# Point mutations in a minibinder against the magnesium transporter CorA

The target was the magnesium transporter CorA.

Target sequence: MLQPRPDPSASASVSQAGWPGLIWAWVFDAEGRATPLGGRPLEAVLSDPEASVWLHFNLADLRGRDWIAERSPLPEGARTLLLEDDDHLSLVAEDGALVGVFADFRREFDHGTQDLARLRFVLSGPLLVTCRRHALHAVEEVRGALLSGRSFEGGGLGVLESIFENFAAQVGAVARELSGQIEKIEDRVVDETVAAEDVRLGPIRRTALKLNRQLGALRLHFSAFVDNAGEDQVPEAVAAMVERVALRLDTVGREIEAIQERARILQEEVAAKAAAETNRQLSALSGMTALFLPATLVTGLFGMNTHGLPFESSPSGFWLAFLCGGLGSAAVYLYLRWLGLMK

Starting binder sequence: SEEKAELLRSLAERLLEEFEEHVAETGEESFNGGVTRSNVELAADILIDMADHIDDEDFEEYADEDDADLVLAVFRYSGLTELLEEFEEFRQ

A model of the two together, with the target as the first chain:
């Protein structure tokens, strides 16, 4: 029976006895075309050397965990690693299978969370088993592609690579969005006050930093798998896929690093412009004070009601005081200009 | 806890010291397993951020699972088992 499931957008329930916790199951033919497993026994489907299967489990269902541990055709070591409670990111070879914990964006109706969720997986020959606690964006994108009729060459291997590529593409999309925001701020720094741009730049820097940290462990696990002979412990097609994904993750990681550096440099530029403006304002205020203080003192002295003021009885005394104040201000101005404190 | 903050800062310092010692001995800018200076510095920055914010209300935002994963990966692939064990004890 090759019919698709009638309601692919809802949380799938197990349709067979003995498959508790299974969200969906897909069978791939030699051309990578997918059909639901349906009621077919897994062993019968896997007896076809051209067939491949993708099983997706809800990690919260203990009955599904029991099936994986005791009934699945996965190698013993791979089953153990898949079912560990340790949610640290990882990528290892175990008994010829690729086993690991990957990251993905959570697929939610409300976008209030920024945390990456975990995808646990084993790729053992033609069988791909994936487990998650939360609906995952890249996993759901691959499911959507299957439902629209896309074929996945290599079956489970192709699906797993597509999940990794969809995650990398989503990170790349975030990087492009941040780059666009930085470009707008760079343009405004030429034309406008620096204070408003400093406020807008902080969130960009925090997002880039957080993404860089979230990717750092993934990039390291994949590069280490390639470098530490993990490739010799899995089929060549699997090793080639890991190498392609490692390069892809490294590419998007470098994009995030570049954005982080651009934001840091721009932040320093904004801070320098703010400091220069503050210094100009202080210099202008000091200059105004320096220009007015001598004149104020001189005119204040002549405005006093004390005896013995010079030129008190002179017809031109007012104009002499005015000239003295002006000369005092000019002298201070020239002194400050000579020191380079005023332009 | 000031004791935990001092442990985290000690881990960061020891990580950087082990890396610089490795560079001085071998001339290579990487540990075994492809752990580069960039990885080491990022892990050290994470440890310092954890130490600086250990008493904050939002500490979990500075010590999330992704941050811990990077630090663990750096210690594991570098072969720094003592540092790995100390960091794992801190997290318990």
């Amino acid at each position: 029976m090759l019919q698709p499931r009638p309601d692919p957008s809802a949380s799938a329930s197990v349709s067979q006895a003995g498959w508790p916790g299974l969200i969906w199951a897909w069978v791939f033919d030699a051309e990578g075309r997918a059909t639901p497993l349906g009621g077919r026994p897994l062993e019968a489907v896997l007896s076809d050397p051209e067939a491949s299967v993708w099983l997706h489990f809800n990690l919260a269902d203990l009955r599904g965990r029991d099936w994986i541990a005791e009934r699945s055709p996965l190698p013993e070591g791979a089953r153990t690693l898949l079912l560990e409670d340790d949610d640290h990111l990882s990528l290892v070879a175990e008994d010829g299978a690729l086993v690991g914990v990957f990251a993905d964006f959570r697929r939610e109706f409300d976008h209030g969370t920024q945390d990456l969720a975990r995808l646990r997986f084993v790729l053992s020959g033609p069988l791909l088993v994936t487990c998650r606690r939360h609906a995952l964006h890249a996993v759901e994108e691959v499911r959507g592609a299957l439902l629209s009729g896309r074929s996945f060459e290599g079956g489970g291997l192709g699906v797993l690579e597509s999940i990794f590529e969809n995650f990398a593409a989503q990170v790349g999309a975030v990087a492009r969005e941040l780059s666009g925001q930085i470009e707008k701020i760079e343009d405004r720094v030429v034309d406008e006050t620096v204070a408003a741009e400093d406020v807008r730049l902080g969130p960009i820097r925090r997002t880039a930093l957080k993404l860089n940290r979230q990717l750092g462990a993934l990039r390291l696990h994949f590069s280490a798998f390639v470098d530490n002979a993990g490739e010799d412990q899995v089929p060549e097609a699997v090793a080639a896929m890991v190498e392609r994904v490692a390069l892809r993750l490294d590419t998007v990681g470098r994009e995030i690093e570049a954005i982080q550096e651009r934001a840091r440099i721009l932040q320093e530029e904004v801070a320098a412009k703010a400091a220069a403006e503050t210094n100009r304002q202080l210099s202008a205020l000091s200059g105004m004070t320096a220009l007015f203080l001598p004149a104020t003192l001189v005119t204040g002295l002549f405005g006093m009601n004390t005896h013995g003021l010079p030129f008190e009885s002179s017809p031109s005394g007012f104009w002499l005081a005015f000239l003295c104040g002006g000369l005092g201000s000019a002298a201070v101005y020239l002194y400050l200009r000579w020191l380079g404190l005023m332009k | 806890s000031e004791e935990k903050a001092e442990l985290l800062r000690s881990l960061a310092e020891r990580l950087l010291e082990e890396f610089e010692e490795h560079v001085a001995e071998t001339g290579e800018e990487s540990f075994n397993g492809g752990v580069t200076r960039s990885n080491v510095e990022l892990a050290a920055d994470i440890l310092i951020d954890m130490a600086d914010h250990i008493d904050d209300e939002d500490f979990e935002e500075y010590a999330d699972e992704d941050d811990a994963d990077l630090v663990l990966a750096v210690f594991r692939y570098s072969g720094l088992t003592e540092l790995l064990e100390e960091f794992e004890e801190f997290r318990q």

Every structure and binding outcome here is a computed prediction, not a measurement.

## Variant 1: D67G

When D67G was introduced into the starting design, predicted binding to the target held steady. The binder's Asp67 sat in the loop between helices 3 and 4 and only grazed target Arg213, as did the glycine that replaced it. Elsewhere on the binder, Leu42 shifted from target Arg213 to Asn212, while Arg213 gained a hydrogen bond to the backbone of binder Tyr62 and a salt bridge with binder Asp64.

The rearrangement brought no clear net benefit. The template, meaning the best design so far and the base for the next mutation, remained the starting sequence.

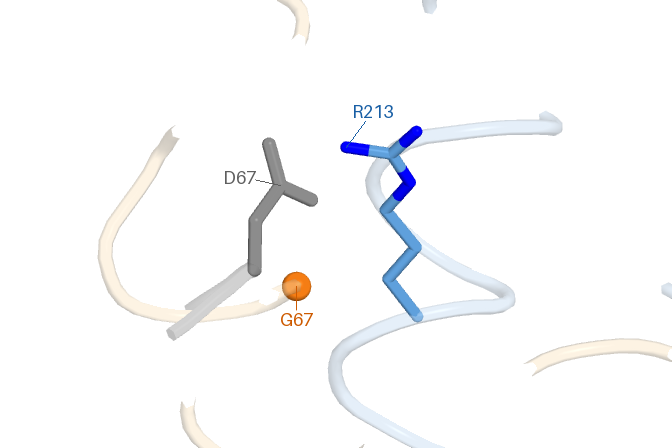
D67G beside target Arg213, with the old side chain in gray, the new residue in orange and the target's residues in blue. These views use one predicted model apiece and draw its polar contacts as dashes; the discussion ignores those that don't recur across predictions.

## Variant 2: D66N

The short version for D66N: better predicted binding. In binder helix 3, Asp66 had formed a salt bridge with target Arg118 and had rested against target Gln214, hydrogen bonding to it. Asn66 reached Arg118 with a neutral hydrogen bond, stayed against Gln214 and bonded to it through the backbone. Binder Ala73 also gained contact with target Leu220.

Asparagine is nearly the same shape as aspartate but generally costs less to pull out of water, which may have outweighed the lost salt bridge. D66N was carried forward into the template.

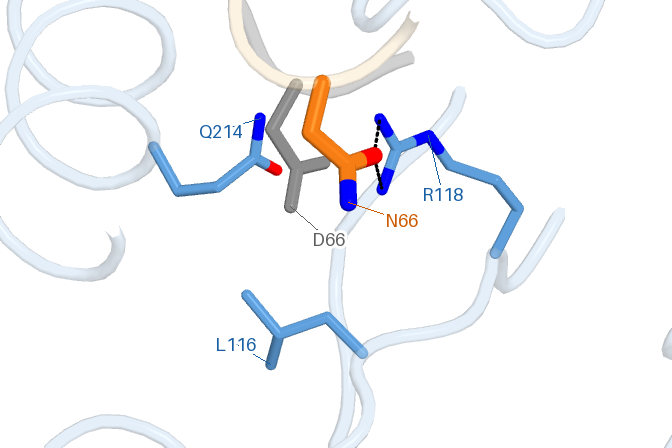
D66N with target Leu116, Arg118 and Gln214.

## Variant 3: D64A

Per the modelling, D64A appeared to be neutral. Asp64, in binder helix 3, had made a salt bridge with target Lys210, whereas alanine found no lasting partner. Lys210 also lost its hydrogen bond to the backbone of binder Glu61 and its salt bridge with binder Asp67.

This polar network was apparently dispensable, perhaps because water readily replaces the partners of a flexible lysine. The template kept Asp64.

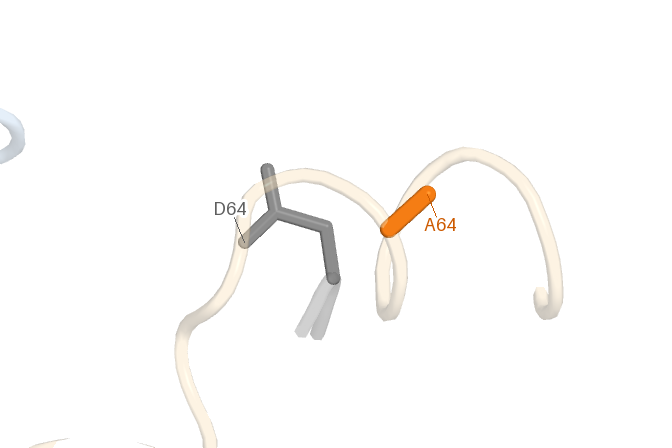
D64A, with the old binder superimposed on the new pose and no target residue near enough to be drawn.

## Variant 4: D67V

When D67V went into the template, predicted binding declined. With Asn66 in place, the binder's loop residue Asp67 formed salt bridges with target Lys210 and Arg213. Valine could only lean against Arg213. The backbone hydrogen bonds from binder Glu61 to target Lys210 and from binder Asn66 to target Gln214 disappeared too.

A nonpolar side chain offers little to these positive charges, and valine's branching close to the backbone may also have restricted the loop's shape. The mutation was dropped.

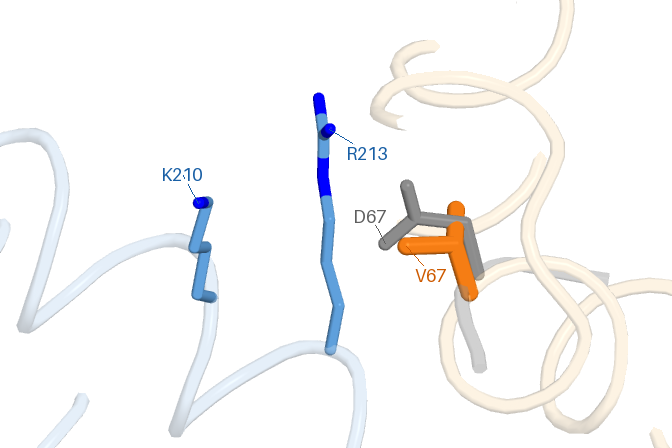
D67V next to target Lys210 and Arg213.

## Variant 5: D49T

The short version for D49T: binding was expected to be worse. Asp49, in binder helix 2, had paired with target Arg213 in a salt bridge, and the uncharged threonine hardly reached it. Binder Asp45 picked up a salt bridge with that arginine, but binder Asn66 lost its backbone bond to target Gln214, and binder Leu70 came off target Gly216.

An acid one turn away apparently did not make up for the one at position 49. The template kept Asp49.

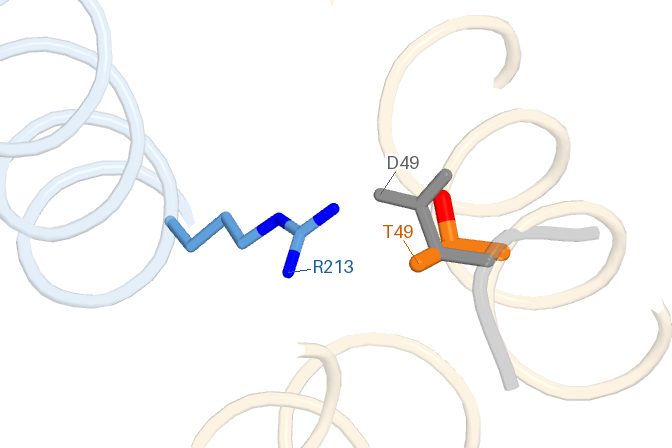
D49T and target Arg213.

## Variant 6: Y62R

Per the prediction, Y62R appeared to leave binding unchanged. Tyr62, in binder helix 3, had only brushed target Lys210 and Arg213, and arginine made no persistent contact. Binder Glu61 and Asp67 lost their links to Lys210, as they had with D64A.

A new positive charge near basic target residues might have been repelled, but this position probably lay too far out at the rim to matter. The template stayed as it was.

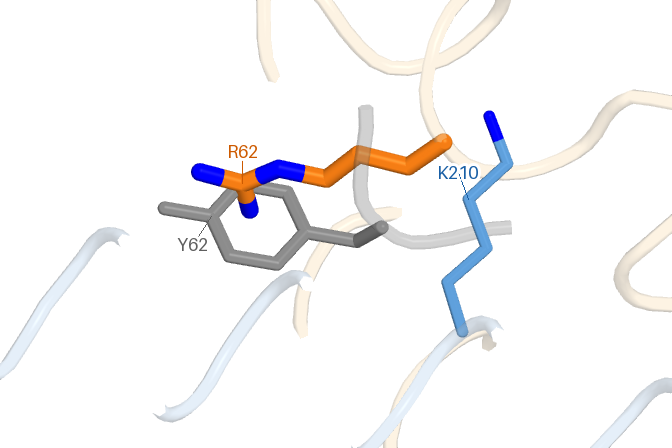
Y62R near target Lys210.

## Variant 7: L70H

When L70H was introduced, predicted binding fell sharply. Leu70, in binder helix 4, had lain against target Gly216 and Ala217, whose small size leaves room for a side chain to settle close to the target helix. Histidine kept the Gly216 contact and hydrogen bonded to the backbone of Ala217.

Binder Glu61 and Asp67 again let go of target Lys210, but that had been tolerated before. The likelier cause was a rigid, polar ring in a spot suited to an aliphatic side chain. Leu70 was retained.

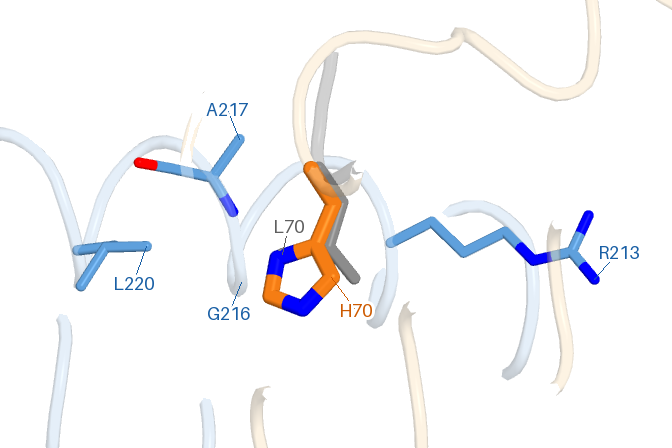
L70H among target Arg213, Gly216, Ala217 and Leu220.

## Variant 8: L70V

In short, L70V gave much worse predicted binding. Valine kept binder position 70 hydrophobic, but it touched target Arg213 in place of Gly216 and Ala217. Binder Ala73 lost contact with target His221, and binder Asn66 lost its backbone bond to target Gln214.

Being nonpolar was evidently not enough. Valine is a carbon shorter than leucine and less comfortable in a helix, so it probably could not fill the same space. The template was unchanged.

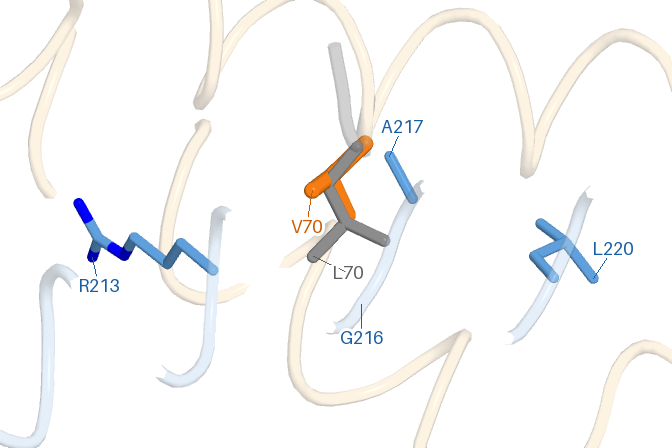
L70V with target Arg213, Gly216, Ala217 and Leu220.

## Variant 9: L72F

Per the modelling, L72F appeared to compromise binding. Leu72, in binder helix 4, had rested on His88 in a target loop. Phenylalanine held no stable contact with the target, and the backbone bond from binder Asn66 to target Gln214 was lost.

Aromatic rings can stack with histidine, but only at a suitable distance and angle, which this helix position may not have offered. Leu72 stayed in the template.

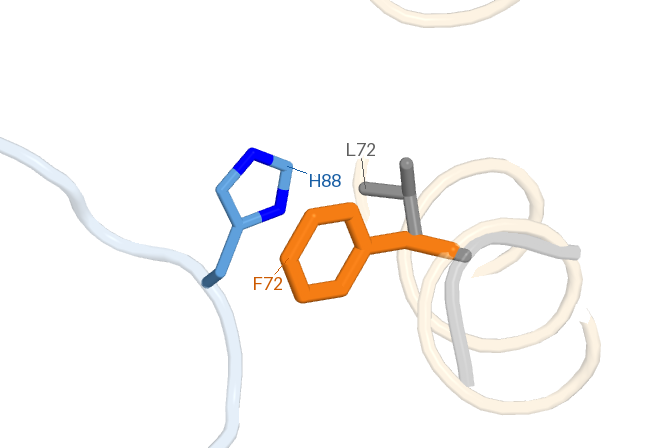
L72F beside target His88.

## Variant 10: D67G with Asn66 in place

When D67G was introduced into the template carrying D66N, predicted binding improved. The binder loop gave up its salt bridges with target Lys210 and Arg213, and glycine only skimmed Arg213. Next door, binder Asn66 left its hydrogen bonds with target Arg118 and Gln214, settled against Lys210 and bonded through its backbone to Arg213. Binder Glu61 lost its backbone bond to Lys210.

Glycine allows backbone angles that valine resists, so a freer loop may have let Asn66 find a better seat. The same mutation had been neutral in the starting design, showing that its value depended on its neighbor. The template now carried D66N and D67G.

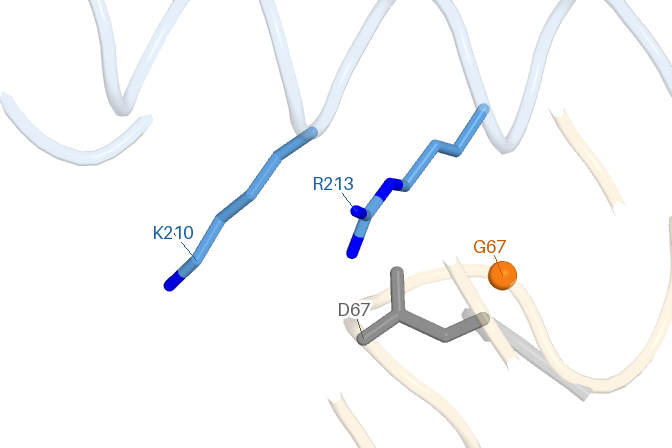
D67G with target Lys210 and Arg213.

## Variant 11: E65D

The short version for E65D: likely no change in computed binding. Glu65, in binder helix 3, had made a salt bridge with target Lys210 and a backbone hydrogen bond to target Gln214, while sitting near the like charge of target Asp115. The shorter aspartate kept the backbone bond and touched Lys210 without the salt bridge. Binder Asn66 slipped off that lysine.

Relief from the Asp115 repulsion may have offset the lost attraction. The template kept Glu65.

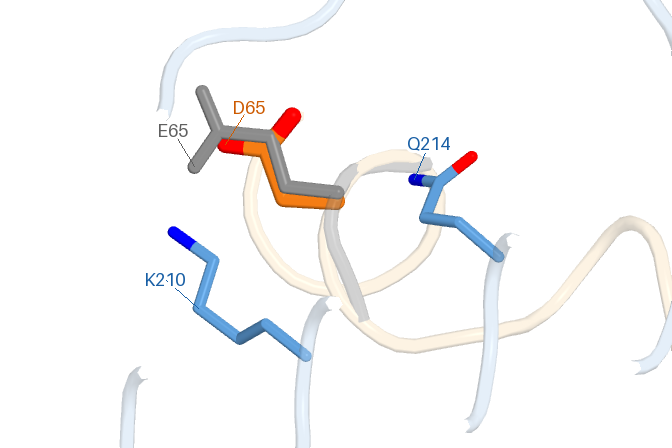
E65D alongside target Lys210 and Gln214.

## Variant 12: A73T

Per the prediction, A73T appeared to compromise binding severely. Ala73, in binder helix 4, had tucked its methyl group against target Leu220 and His221. Threonine kept these contacts and added a hydrogen bond to His221. Binder Asp69, however, lost its salt bridge with target Arg118 while gaining a bond to the backbone of target Leu89.

A larger, polar, branched residue may have changed how helix 4 sat on the target, at a cost the new hydrogen bonds did not repay. The mutation was not kept.

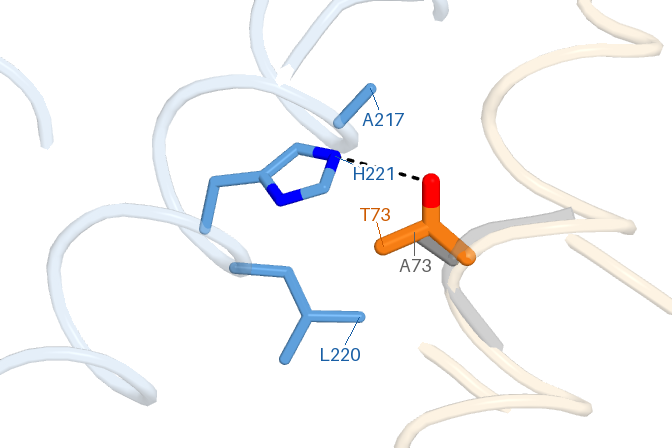
A73T with target Ala217, Leu220 and His221.

## Variant 13: L70E

When L70E was placed in the template, modelled binding dropped steeply. Where the binder's leucine had covered target Gly216 and Ala217, glutamate touched Gly216 and hydrogen bonded to the Ala217 backbone, much as histidine had. Binder Ala73 lost contact with target His221.

Pressing a carboxylate onto a largely nonpolar patch means stripping away tightly held water, which probably explained much of the loss. Leu70 remained.

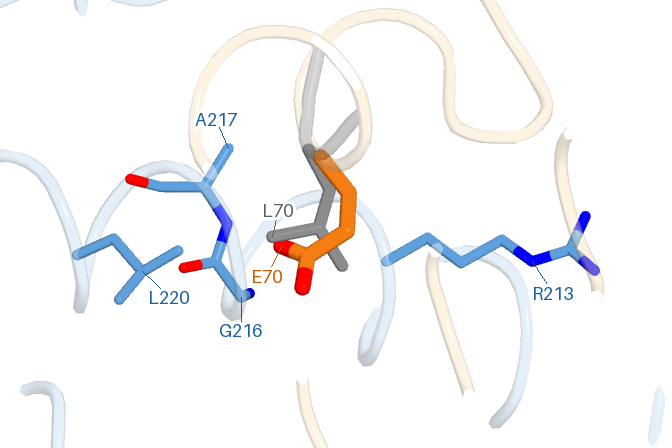
L70E facing target Arg213, Gly216, Ala217 and Leu220.

## Variant 14: A73S

The short version for A73S: far worse predicted binding. Unlike alanine, serine at binder position 73 made only glancing contact with target Leu220 and His221. Binder Asp69 lost its packing with target Leu89 and its salt bridge with Arg118, and binder Asn66 left target Lys210. New contacts from binder Gly34, Ser38 and Asn39 to target Ser223, Glu257 and Leu220, respectively, did not compensate.

Serine adds just a hydroxyl, so polarity or its weaker preference for helices was a likelier problem than bulk. The template kept Ala73.

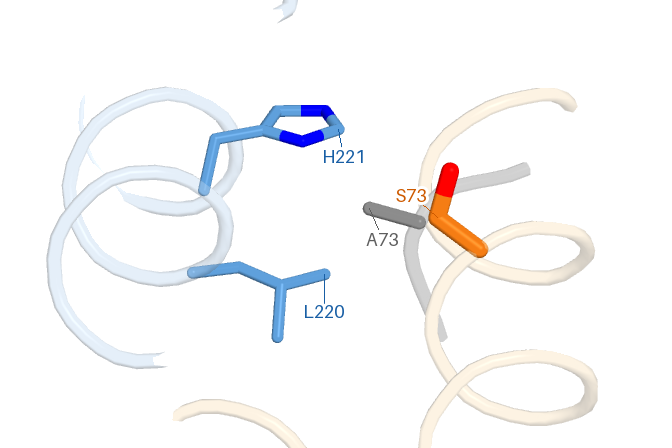
A73S beside target Leu220 and His221.

## Variant 15: I46Y

Per the calculation, I46Y appeared to be neutral. Ile46, in binder helix 2, had lain along target Arg213, and tyrosine did likewise. Binder Asn39 and Leu42 gained contacts with target Leu220 and Asn212, respectively. Arg213 acquired a salt bridge with binder Asp64 but lost its bond to the backbone of binder Asn66.

The site accommodated a large ring, perhaps because arginine is flexible, but the gains and losses seemed to cancel. The template did not change.

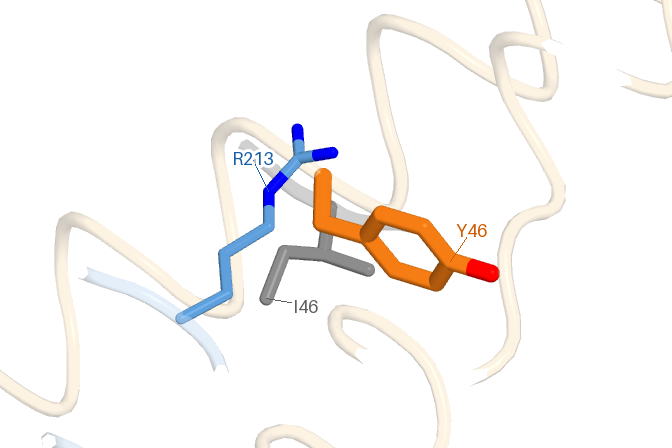
I46Y next to target Arg213.

## Variant 16: A73L

When A73L was introduced, predicted binding declined heavily. Leucine at binder position 73 touched target His221 but lacked alanine's contact with Leu220. Binder Val35 also came off Leu220, binder Asn66 left target Lys210, and binder Asp69 lost its hydrogen bond to target His88. Binder Ser38 gained a bond to target Glu257.

Leucine is nonpolar and favors helices, so size was the probable cause, with the larger side chain wedging helix 4 out of place. Ala73 was retained.

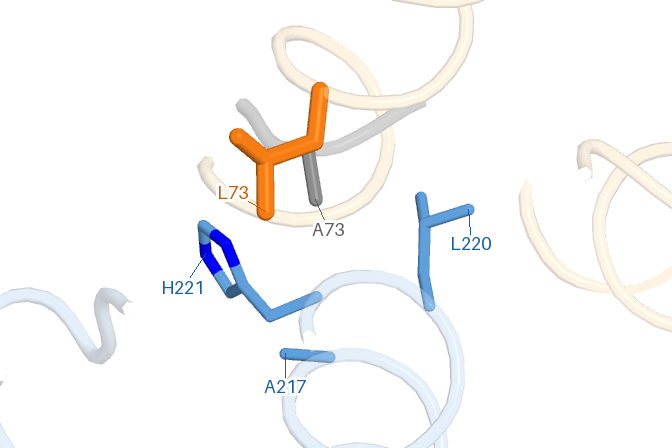
A73L among target Ala217, Leu220 and His221.

## Variant 17: I46A

The short version for I46A: binding was predicted to improve. Alanine in binder helix 2 still contacted target Arg213, as isoleucine had. Binder Asn39 replaced Val35 against target Leu220, binder Leu42 reached target Asn212, and binder Asp69 gained a hydrogen bond to the backbone of target Leu89.

A small, helix-favoring residue may have let helix 2 sit more comfortably. The Asn39 and Leu42 contacts had also appeared with the neutral I46Y, though, so they did not explain the gain alone. I46A was carried forward.

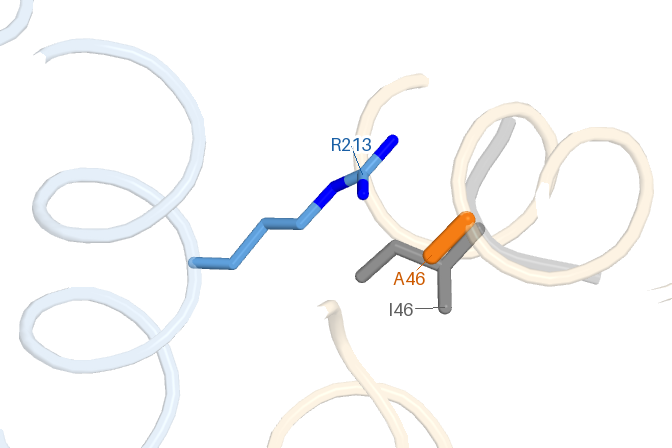
I46A with target Arg213.

## The final design

The best design overall combined I46A, D66N and D67G. It ranked far above the start in predicted binding, and its interface was modelled with confidence.

Final binder sequence: SEEKAELLRSLAERLLEEFEEHVAETGEESFNGGVTRSNVELAADALIDMADHIDDEDFEEYADENGADLVLAVFRYSGLTELLEEFEEFRQ

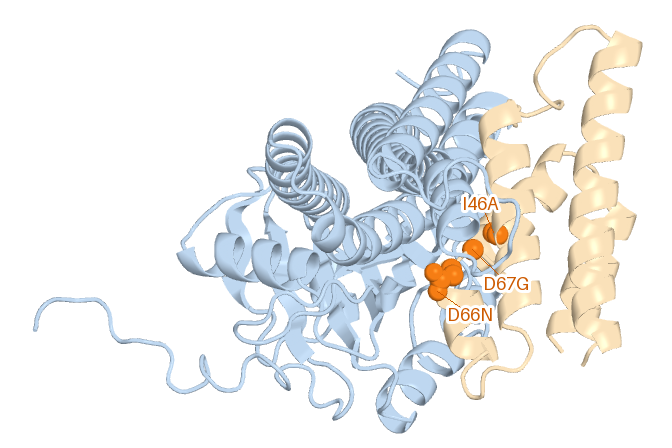
The whole final complex, with the target in pale blue, the binder in pale orange and the side chains that differ from the start as orange spheres.

## What this target wants from a binder

The predictions favored a close fit between binder helix 4 and the target helix from Gly216 to Ala224. Binder position 70 needed leucine and position 73 alanine, among the residues tried: shorter, polar or charged replacements at 70 and larger or more polar ones at 73 all fared far worse, even when they added hydrogen bonds. Leucine also beat phenylalanine at binder position 72, against target His88. Binder Asp69 engaged target His88, Leu89 and Arg118, and binder Tyr77 covered target Leu220, His221 and Ala224, although neither was tested by mutation.

Around target Lys210, Arg213 and Gln214, the predictions favored a binder with aspartate at 49, alanine at 46 and asparagine at 66 followed by glycine at 67. Threonine at 49 and valine at 67 were choices to avoid, while positions 62, 64 and 65 tolerated the mutations tried. Overall, the models rewarded an exactly sized nonpolar core, an acid held against target Arg213 and a flexible loop leading into helix 4, and they placed little value on salt bridges to target Lys210.